Q: What surface of the target does the binder cover?

A: A mostly helical patch of bacterial tartronate semialdehyde reductase, mixing nonpolar side chains with polar and charged ones. The binder is a 65-residue, three-helix miniprotein. The structures and binding effects described here all come from prediction, not measurement.

Q: These are the starting sequences.

Target, possibly one domain of the enzyme: MGGDKAIFDKYYDLMKAMAGSVVHTGEIGAGNVTKLANQVIVALNIAAMSEALTLATKAGVNPDLVYQAIRGGLAGSTVLDAKAPMVMDRNFKPGFRIDLHIKDLANALDTSHGVGAQLPLTAAVMEMMQALRADGLGTADHSALACYYEKLAKVEVTR

Binder: SDPRLDIIYVLFLRALEKVRDNEESKRRVIFGLSDFLNRYDPDDEERARRLFNELADFFLSVIAQ

Backbone model:
């Protein structure tokens, strides 16, 4: 709220009137928790997509045909539709940078430690993003997470 | 803790309550929050401030209807 003091003052009385609809957990409020939950699911969805399309590519199956076949069912997501084409077209212009996603996952893990929740898949995906940052991909779109899997399997997910 | 996230969430709940009987308006309110959450980075102060102001003004306009 630093540079937004005028906005905070404008909404302060509204916030007080709505206090019964705001949920707080210790030092972190419901809006902050909602952001972290969003970032966890987005990151895990990108990891699942990357792993699955790398598997398909390594098995000699066209990843675009796999994507088309699964996108309308339980495997489908807004993330799959937004990010699978980016990976297959080798377009890693952000989007949302790996550097930024690492910060959000670190905050999610810090919050999980504070409240006693366990986020093992989040911890793993953050380590994969850290490896990509070490390779110079910190400023790439978070869909570049696919490059982690591609490097290990020695394939590129392309259409 | 980021105060903008908690403010926007309170505004979201009030906007959603206001339009709960209108499916098109509900989808716009829900999409507004979802889009904001996927783009918002408090460390990019100028962009973060603009995204917050735009969404807050939208939610307030819904609440005022």
């Amino acid at each position: 709220m630093g540079g937004d003091k005028a906005i905070f003052d404008k909404y302060y009385d509204l916030m007080k009137a709505m206090a019964g609809s705001v949920v707080h957990t210790g030092e972190i409020g419901a809006g902050n928790v909602t952001k972290l939950a969003n970032q966890v699911i987005v990151a895990l969805n990108i990891a699942a997509m990357s792993e699955a399309l790398t598997l398909a590519t390594k098995a000699g199956v066209n990843p675009d045909l796999v994507y088309q076949a699964i996108r309308g069912g339980l495997a489908g997501s807004t993330v799959l539709d937004a990010k699978a084409p980016m990976v297959m077209d080798r377009n890693f212009k952000p989007g949302f940078r790996i550097d930024l996603h690492i910060k959000d996952l670190a905050n999610a893990l810090d919050t999980s430690h504070g409240v006693g929740a366990q986020l093992p898949l989040t911890a793993a995906v953050m380590e994969m993003m850290q490896a990509l940052r070490a390779d110079g991909l910190g400023t790439a779109d978070h869909s570049a997470l696919a490059c982690y899997y591609e490097k290990l399997a020695k394939v590129e997910v392309t259409r | 803790s980021d105060p903008r996230l908690d403010i926007i969430y309170v505004l979201f709940l009030r906007a959603l309550e206001k339009v709960r009987d209108n499916e098109e308006s509900k989808r716009r309110v829900i999409f507004g929050l979802s889009d904001f959450l996927n783009r918002y980075d408090p460390d990019d102060e100028e962009r973060a401030r603009r995204l917050f102001n735009e969404l807050a003004d939208f939610f307030l306009s819904v609440i005022a209807q």

How does the first candidate, with binder mutations Y40R/E45R/F52W, compare with the starting design in affinity?

A: It is predicted to fall far short. Originally, the backbone of loop residue Y40 hydrogen-bonds to target K35, and F52 in helix 3 rests against target Y11, while E45 has no steady contact. The candidate cannot be placed on the target with confidence, so no single mutation can be blamed. The starting design remains the running best.

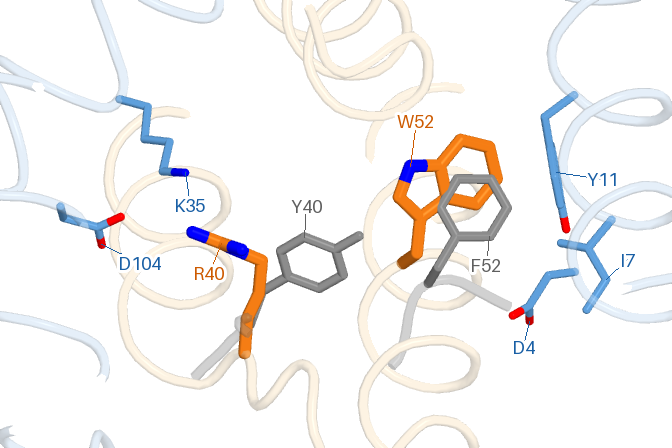
Y40R and F52W near target Y11 and K35, with old side chains gray, new ones orange and target residues blue. In every panel, a dashed line is a polar contact in that particular model; the text follows the consensus of the predictions, so the two can differ.

Q: Is the L33Y candidate a weaker or stronger partner?

A: Stronger, the prediction says. L33 in helix 2 has no steady hold on the target, but tyrosine reaches target T34, which binder Y9 stops touching. The longer, aromatic side chain probably covers the threonine better. L33Y joins the running best.

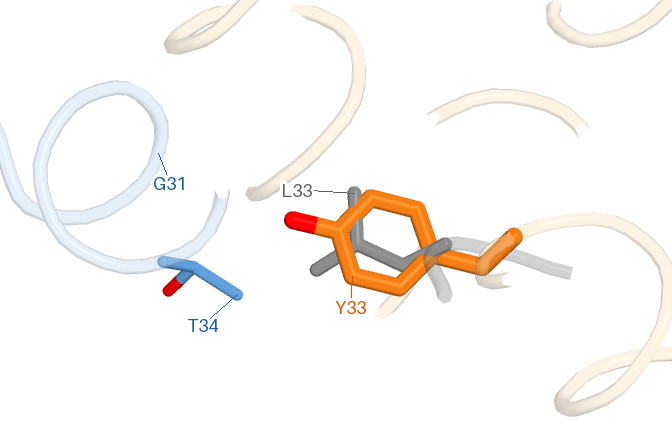
L33Y beside target G31 and T34.

Q: Does Y9F/L37F represent an improvement?

A: No, a predicted regression. F9 in helix 1 keeps the tyrosine's contacts with target A30 and G31. In helix 2, L37 lies against target K35 and N38, with a backbone hydrogen bond to K35. Phenylalanine adds target T34 but loses that bond. The pose shifts, and hydrogen bonds from binder N38 and Y40 also go. The ring may be too bulky, though Y9F could contribute. Neither is kept.

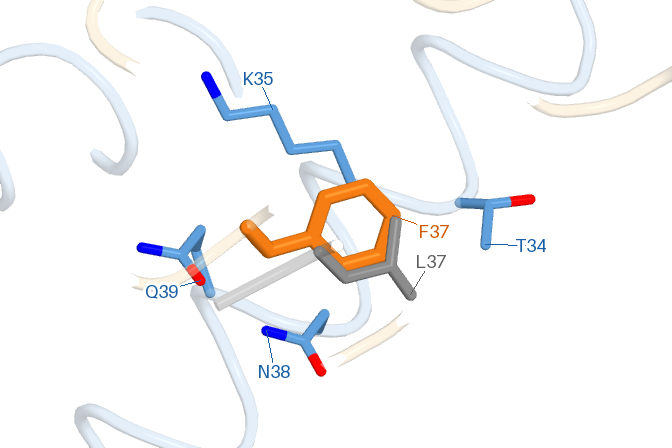
L37F with target T34, K35, N38 and Q39.

Q: Does binding survive S1V/N38S intact?

A: No, it is predicted to weaken. The binder's terminal S1 hydrogen-bonds to target N32, and its helix 2 residue N38 to the target's own N38. Valine has no side-chain hydroxyl and only grazes N32, while the shorter S38 only brushes target F96. The pose shifts, and either lost bond could matter. Both mutations are dropped.

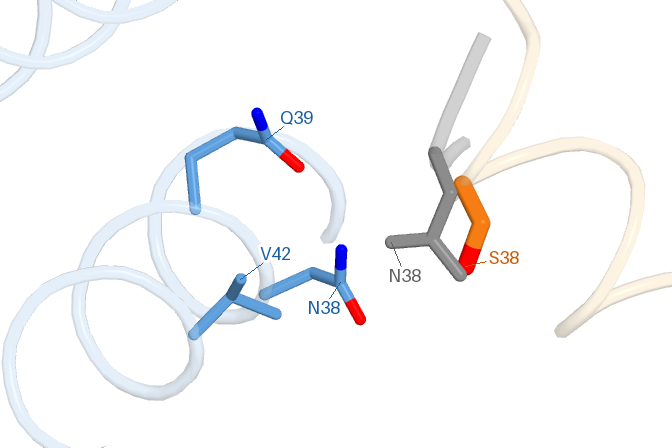
Binder N38S facing target N38, Q39 and V42.

Q: Is Y9W/I30R/F31R likely to be harmful?

A: No, it is predicted to be beneficial. Tryptophan keeps Y9's contacts with target A30 and G31 and extends to T34. The pose shifts, and binder V10 leaves target M15. Positions 30 and 31 in helix 2 have no steady contact before or after. A broad ring lying over small residues is a plausible explanation, but the arginines could act indirectly. All three enter the running best.

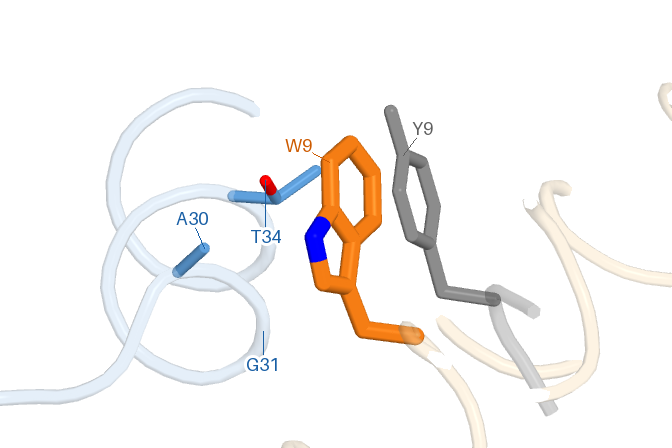
Y9W with target A30, G31 and T34.

Q: How does W9L/L37E/I63R compare with the running best?

A: Its predicted affinity falls far short. The smaller L9 no longer reaches target T34. E37 hydrogen-bonds with target K35 but gives up leucine's packing against target N38. Position 63 in helix 3 stays off the interface. Reduced nonpolar coverage at two sites may explain the loss, and none of these is kept.

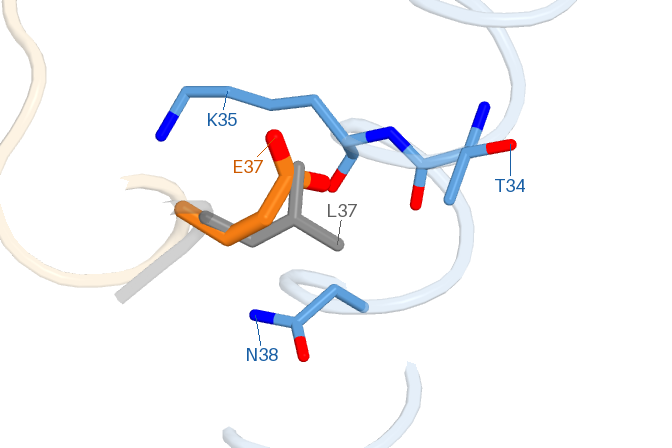
L37E near target T34, K35 and N38.

Q: Is D2A/L5I a weaker or stronger partner?

A: Much weaker, as modelled. In the binder's opening loop, D2's backbone hydrogen bond to target N32 disappears with alanine. L5 in helix 1 nestles against target N32 and K35, whereas isoleucine touches only K35. The backbone bonds from binder L37 and Y40 to K35 go too. Branching nearer the backbone may fit poorly here, although D2A clouds the attribution. The pair is discarded.

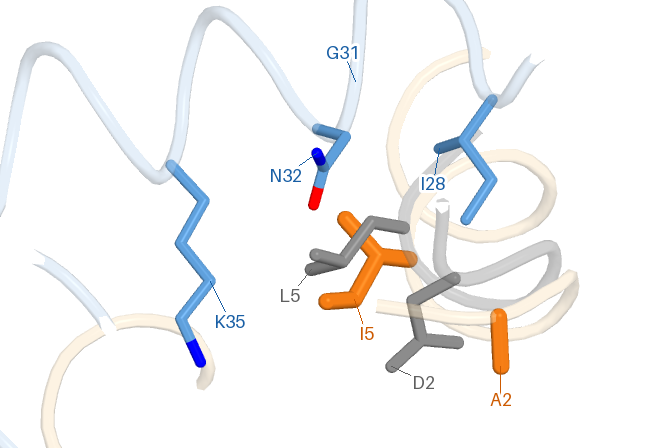
L5I and D2A near target G31, N32 and K35.

Q: Does D6H improve binding?

A: No, the prediction is a regression. D6 in helix 1 sits against target G29 and hydrogen-bonds to the backbone of target G31 and N32, with further bonding to N32. Histidine loses all this and merely skims target V22 and I28. A compact carboxylate is well suited to accepting bonds from backbone NH groups, and the ring apparently cannot substitute. D6 stays.

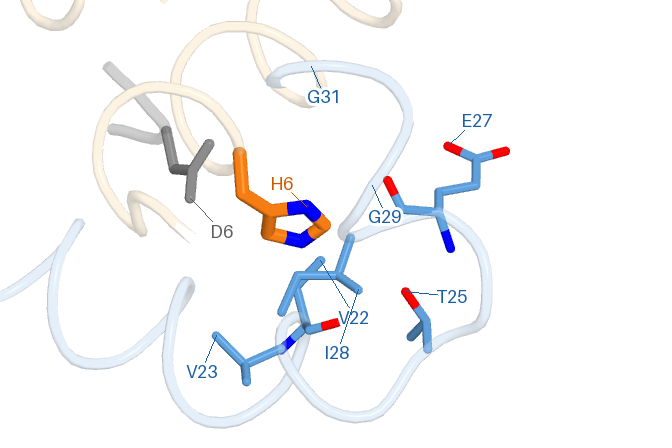
D6H among target V22, I28, G29 and G31.

Q: Does binding survive R4Y/D41I intact?

A: Yes, it is predicted to be about the same. Position 4 in helix 1 trades a salt bridge with target D4 for packing on target I7. In the loop, isoleucine keeps D41's contact with target L100 and adds target F96. The nonpolar gains may offset the lost charge pair. The running best is unchanged.

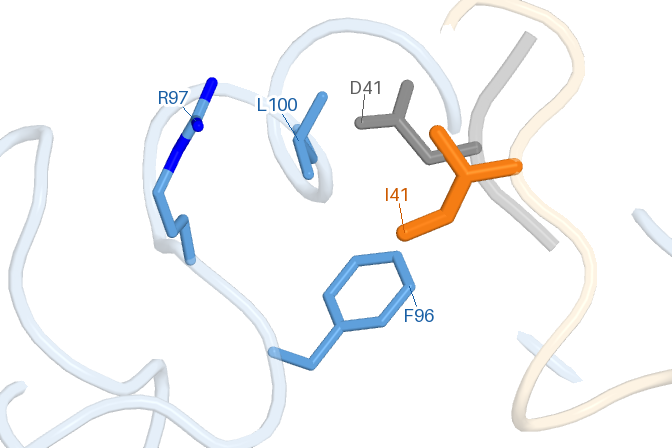
D41I near target F96, R97 and L100.

Q: Is L5I/L37G likely to be harmful?

A: Yes, severely so in the prediction. Both leucines normally press against target K35, with L5 also touching target N32 and L37 target N38. The candidate has no reliable pose, so its new contacts are unknown. Glycine removes a side chain and tends to destabilize helices, which may compound the altered shape at position 5. Both leucines stay.

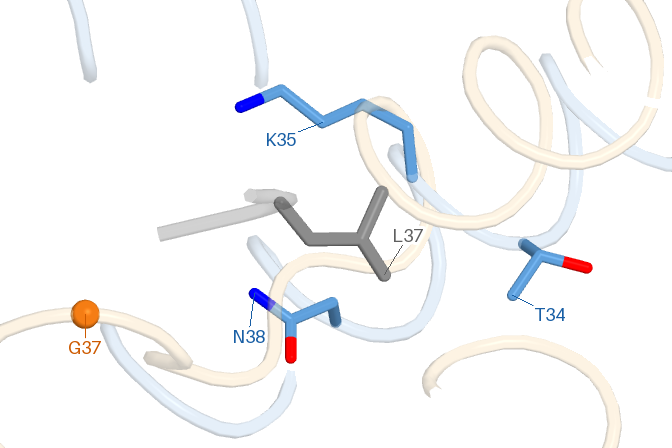
L37G, laid onto the earlier design's pose, with target T34, K35 and N38.

Q: How does D6A compare with the running best?

A: It falls short in predicted affinity. Alanine touches target I28 but cannot make aspartate's side-chain hydrogen bonds at target G31 and N32. The pose shifts, bringing binder W9 against target E27. Since a small replacement and a large one both lose ground, the missing polar bonds probably matter more than size. D6 stays.

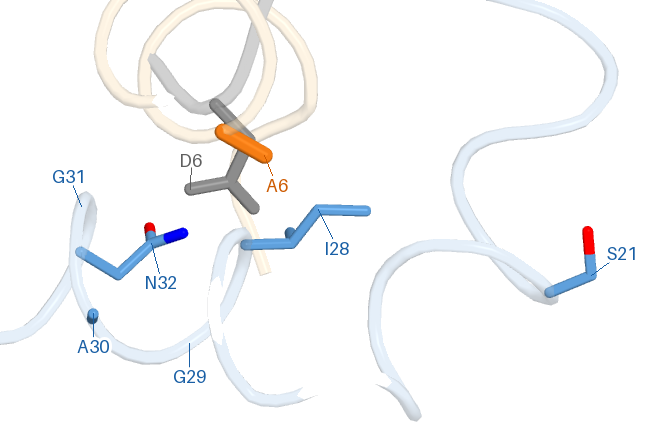
D6A with target I28, G29, G31 and N32.

Q: Is R49Q/N53T a weaker or stronger partner?

A: Neither, by the prediction. In helix 3, R49 only just reaches target D4, and N53 leans on target I7. Neither replacement holds a steady contact, suggesting that these interactions contribute little. The mutations are not carried forward.

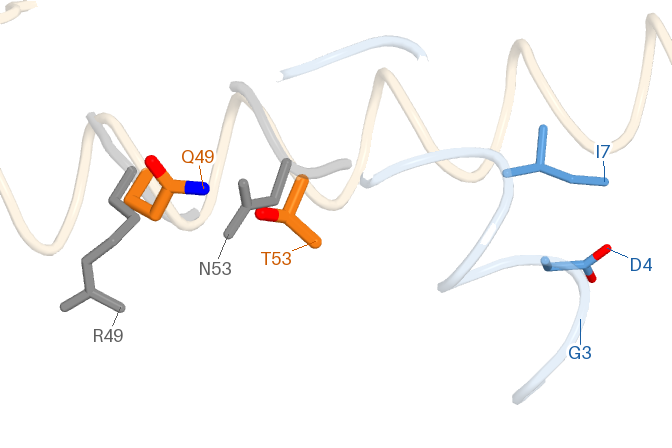
R49Q and N53T near target G3, D4 and I7.

Q: Does L5D/E45M represent an improvement?

A: No, a large predicted regression. D5 still touches target N32 and K35, adding a hydrogen bond and a salt bridge, respectively. But the pose shifts, binder D2 and D6 lose hydrogen bonds to N32, and binder L37 loses its backbone bond to K35. Position 45 has no steady contact either way. The new charge pair seems to come at the expense of its neighbours' bonds. Neither mutation is kept.

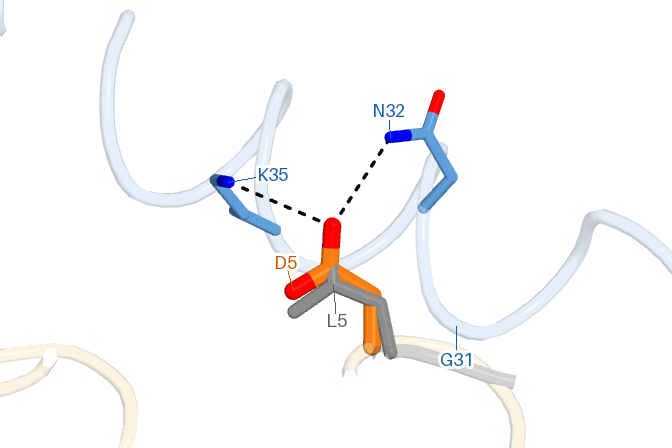
L5D with target G31, N32 and K35.

Q: Does binding survive L37Y intact?

A: No, it weakens sharply in the model. Tyrosine adds target T34 to leucine's contacts with target K35 and N38, but the pose shifts. The backbone bonds from binder positions 37 and 40 to K35 vanish, as does the bond between the two N38 residues. This echoes the phenylalanine candidate, now without a second mutation, and suggests that a ring displaces the surrounding hydrogen bonds. L37 stays.

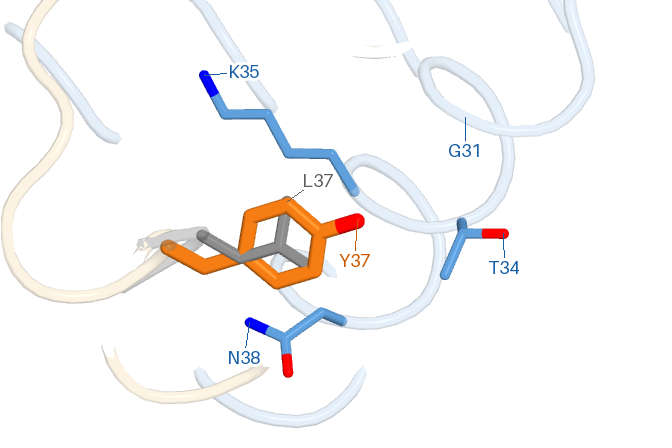
L37Y among target G31, T34, K35 and N38.

Q: Is L5E likely to be harmful?

A: Yes, it is predicted to be very harmful. Glutamate forms a salt bridge with target K35 and hydrogen-bonds to target N32, but loses leucine's packing on N32. The pose shifts, and binder L37 and Y40 lose their backbone bonds to K35. Leucine's fit may help hold that lysine where those backbones can reach it. L5 stays.

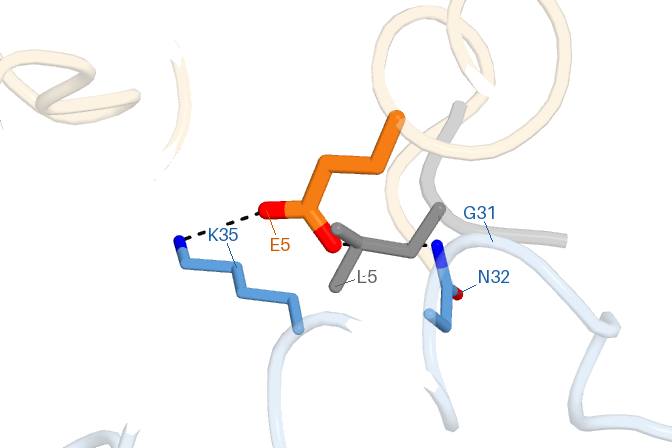
L5E with target G31, N32 and K35.

Q: How does D43G/D57E compare with the running best?

A: Its predicted affinity matches closely. Loop residue D43 gives up a salt bridge with target K103, and D57 in helix 3 gives up one with target K10. Neither replacement makes steady contact. Such pairs may be worth little when water competes for the charges. The running best stands.

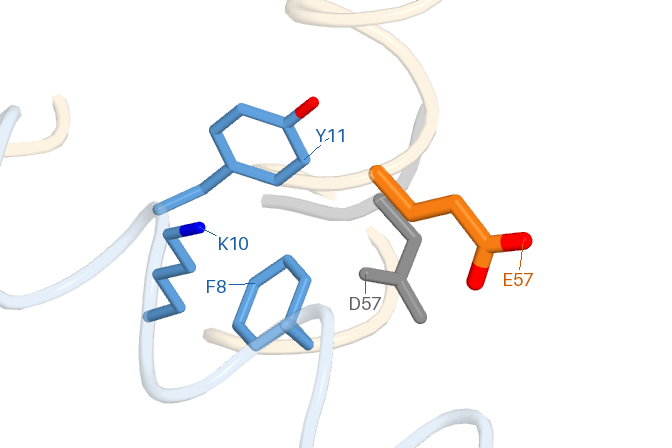
D57E near target F8, K10 and Y11.

Q: Is P42D/F52Y a weaker or stronger partner?

A: Stronger, according to the model. Loop residue P42 has no steady contact, whereas aspartate pairs with target K103. Binder D43 now bridges to target R97 and rests on target L100. Position 52 lies against target I7 with either ring. The acidic loop probably matches the two basic residues better, although the tyrosine's share cannot be separated. Both mutations join the running best.

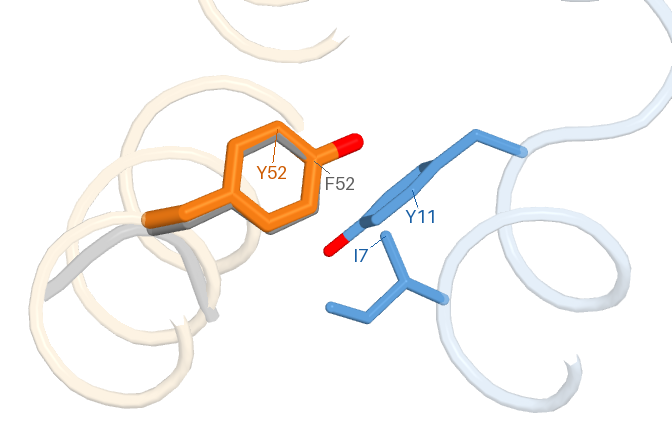
F52Y beside target I7 and Y11.

Q: Does L5M/L60M represent an improvement?

A: No, a large regression is predicted. M5 touches target N32 and K35, and M60 in helix 3 touches target Y11, just as the leucines do. The contacts do not explain the loss, and both mutations are dropped.

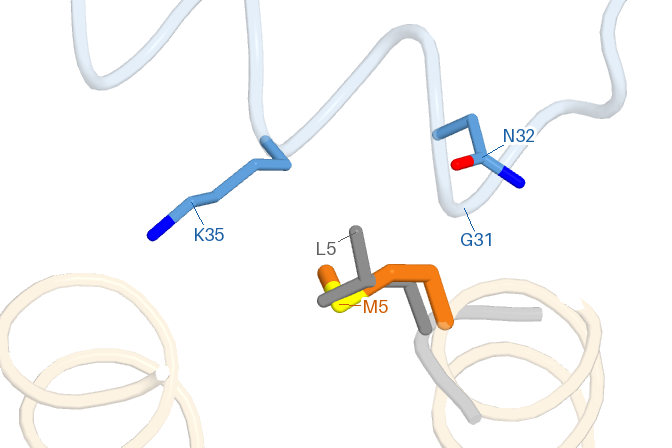
L5M with target G31, N32 and K35.

Q: Which design is best overall?

A: The one carrying Y9W/I30R/F31R/L33Y/P42D/F52Y. It has a confidently modelled interface and is predicted to bind far better than the starting design.

Its sequence: SDPRLDIIWVLFLRALEKVRDNEESKRRVRRGYSDFLNRYDDDDEERARRLYNELADFFLSVIAQ

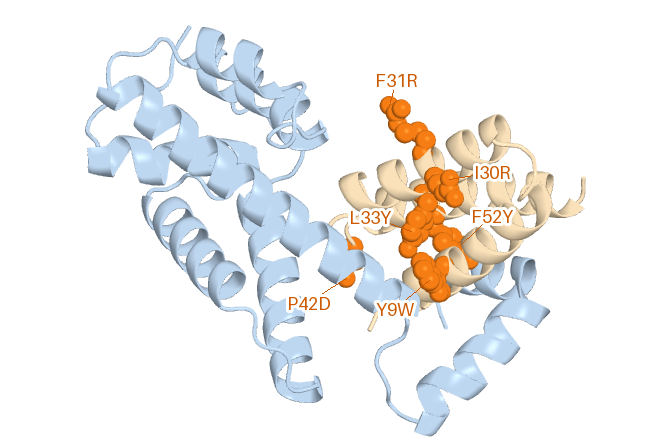
The final complex, with the target pale blue, the binder pale orange and side chains that differ from the start as orange spheres.

Q: What does this target want from a binder?

A: The predictions favor a close fit along the target stretch from G29 to N38. On the binder, that means aspartate at 6 for hydrogen bonds at target G31 and N32, and leucines at 5 and 37 against target K35. Tyrosine at 33 is favored over leucine for reaching target T34. With less certainty, because they are tested alongside other mutations, the predictions also favor tryptophan at 9, asparagine at 38 and an acidic loop at 42 and 43 facing target K103 and R97. Binder positions 4, 41, 49, 53 and 57 appear more tolerant.

The predictions argue against acids at 5, rings at 37 and giving up D6's hydrogen bonds. Even nonpolar replacements for L5 appear only in much weaker candidates, though always with another mutation. An extra contact or salt bridge is not expected to help if it costs the binder's backbone bonds to target K35.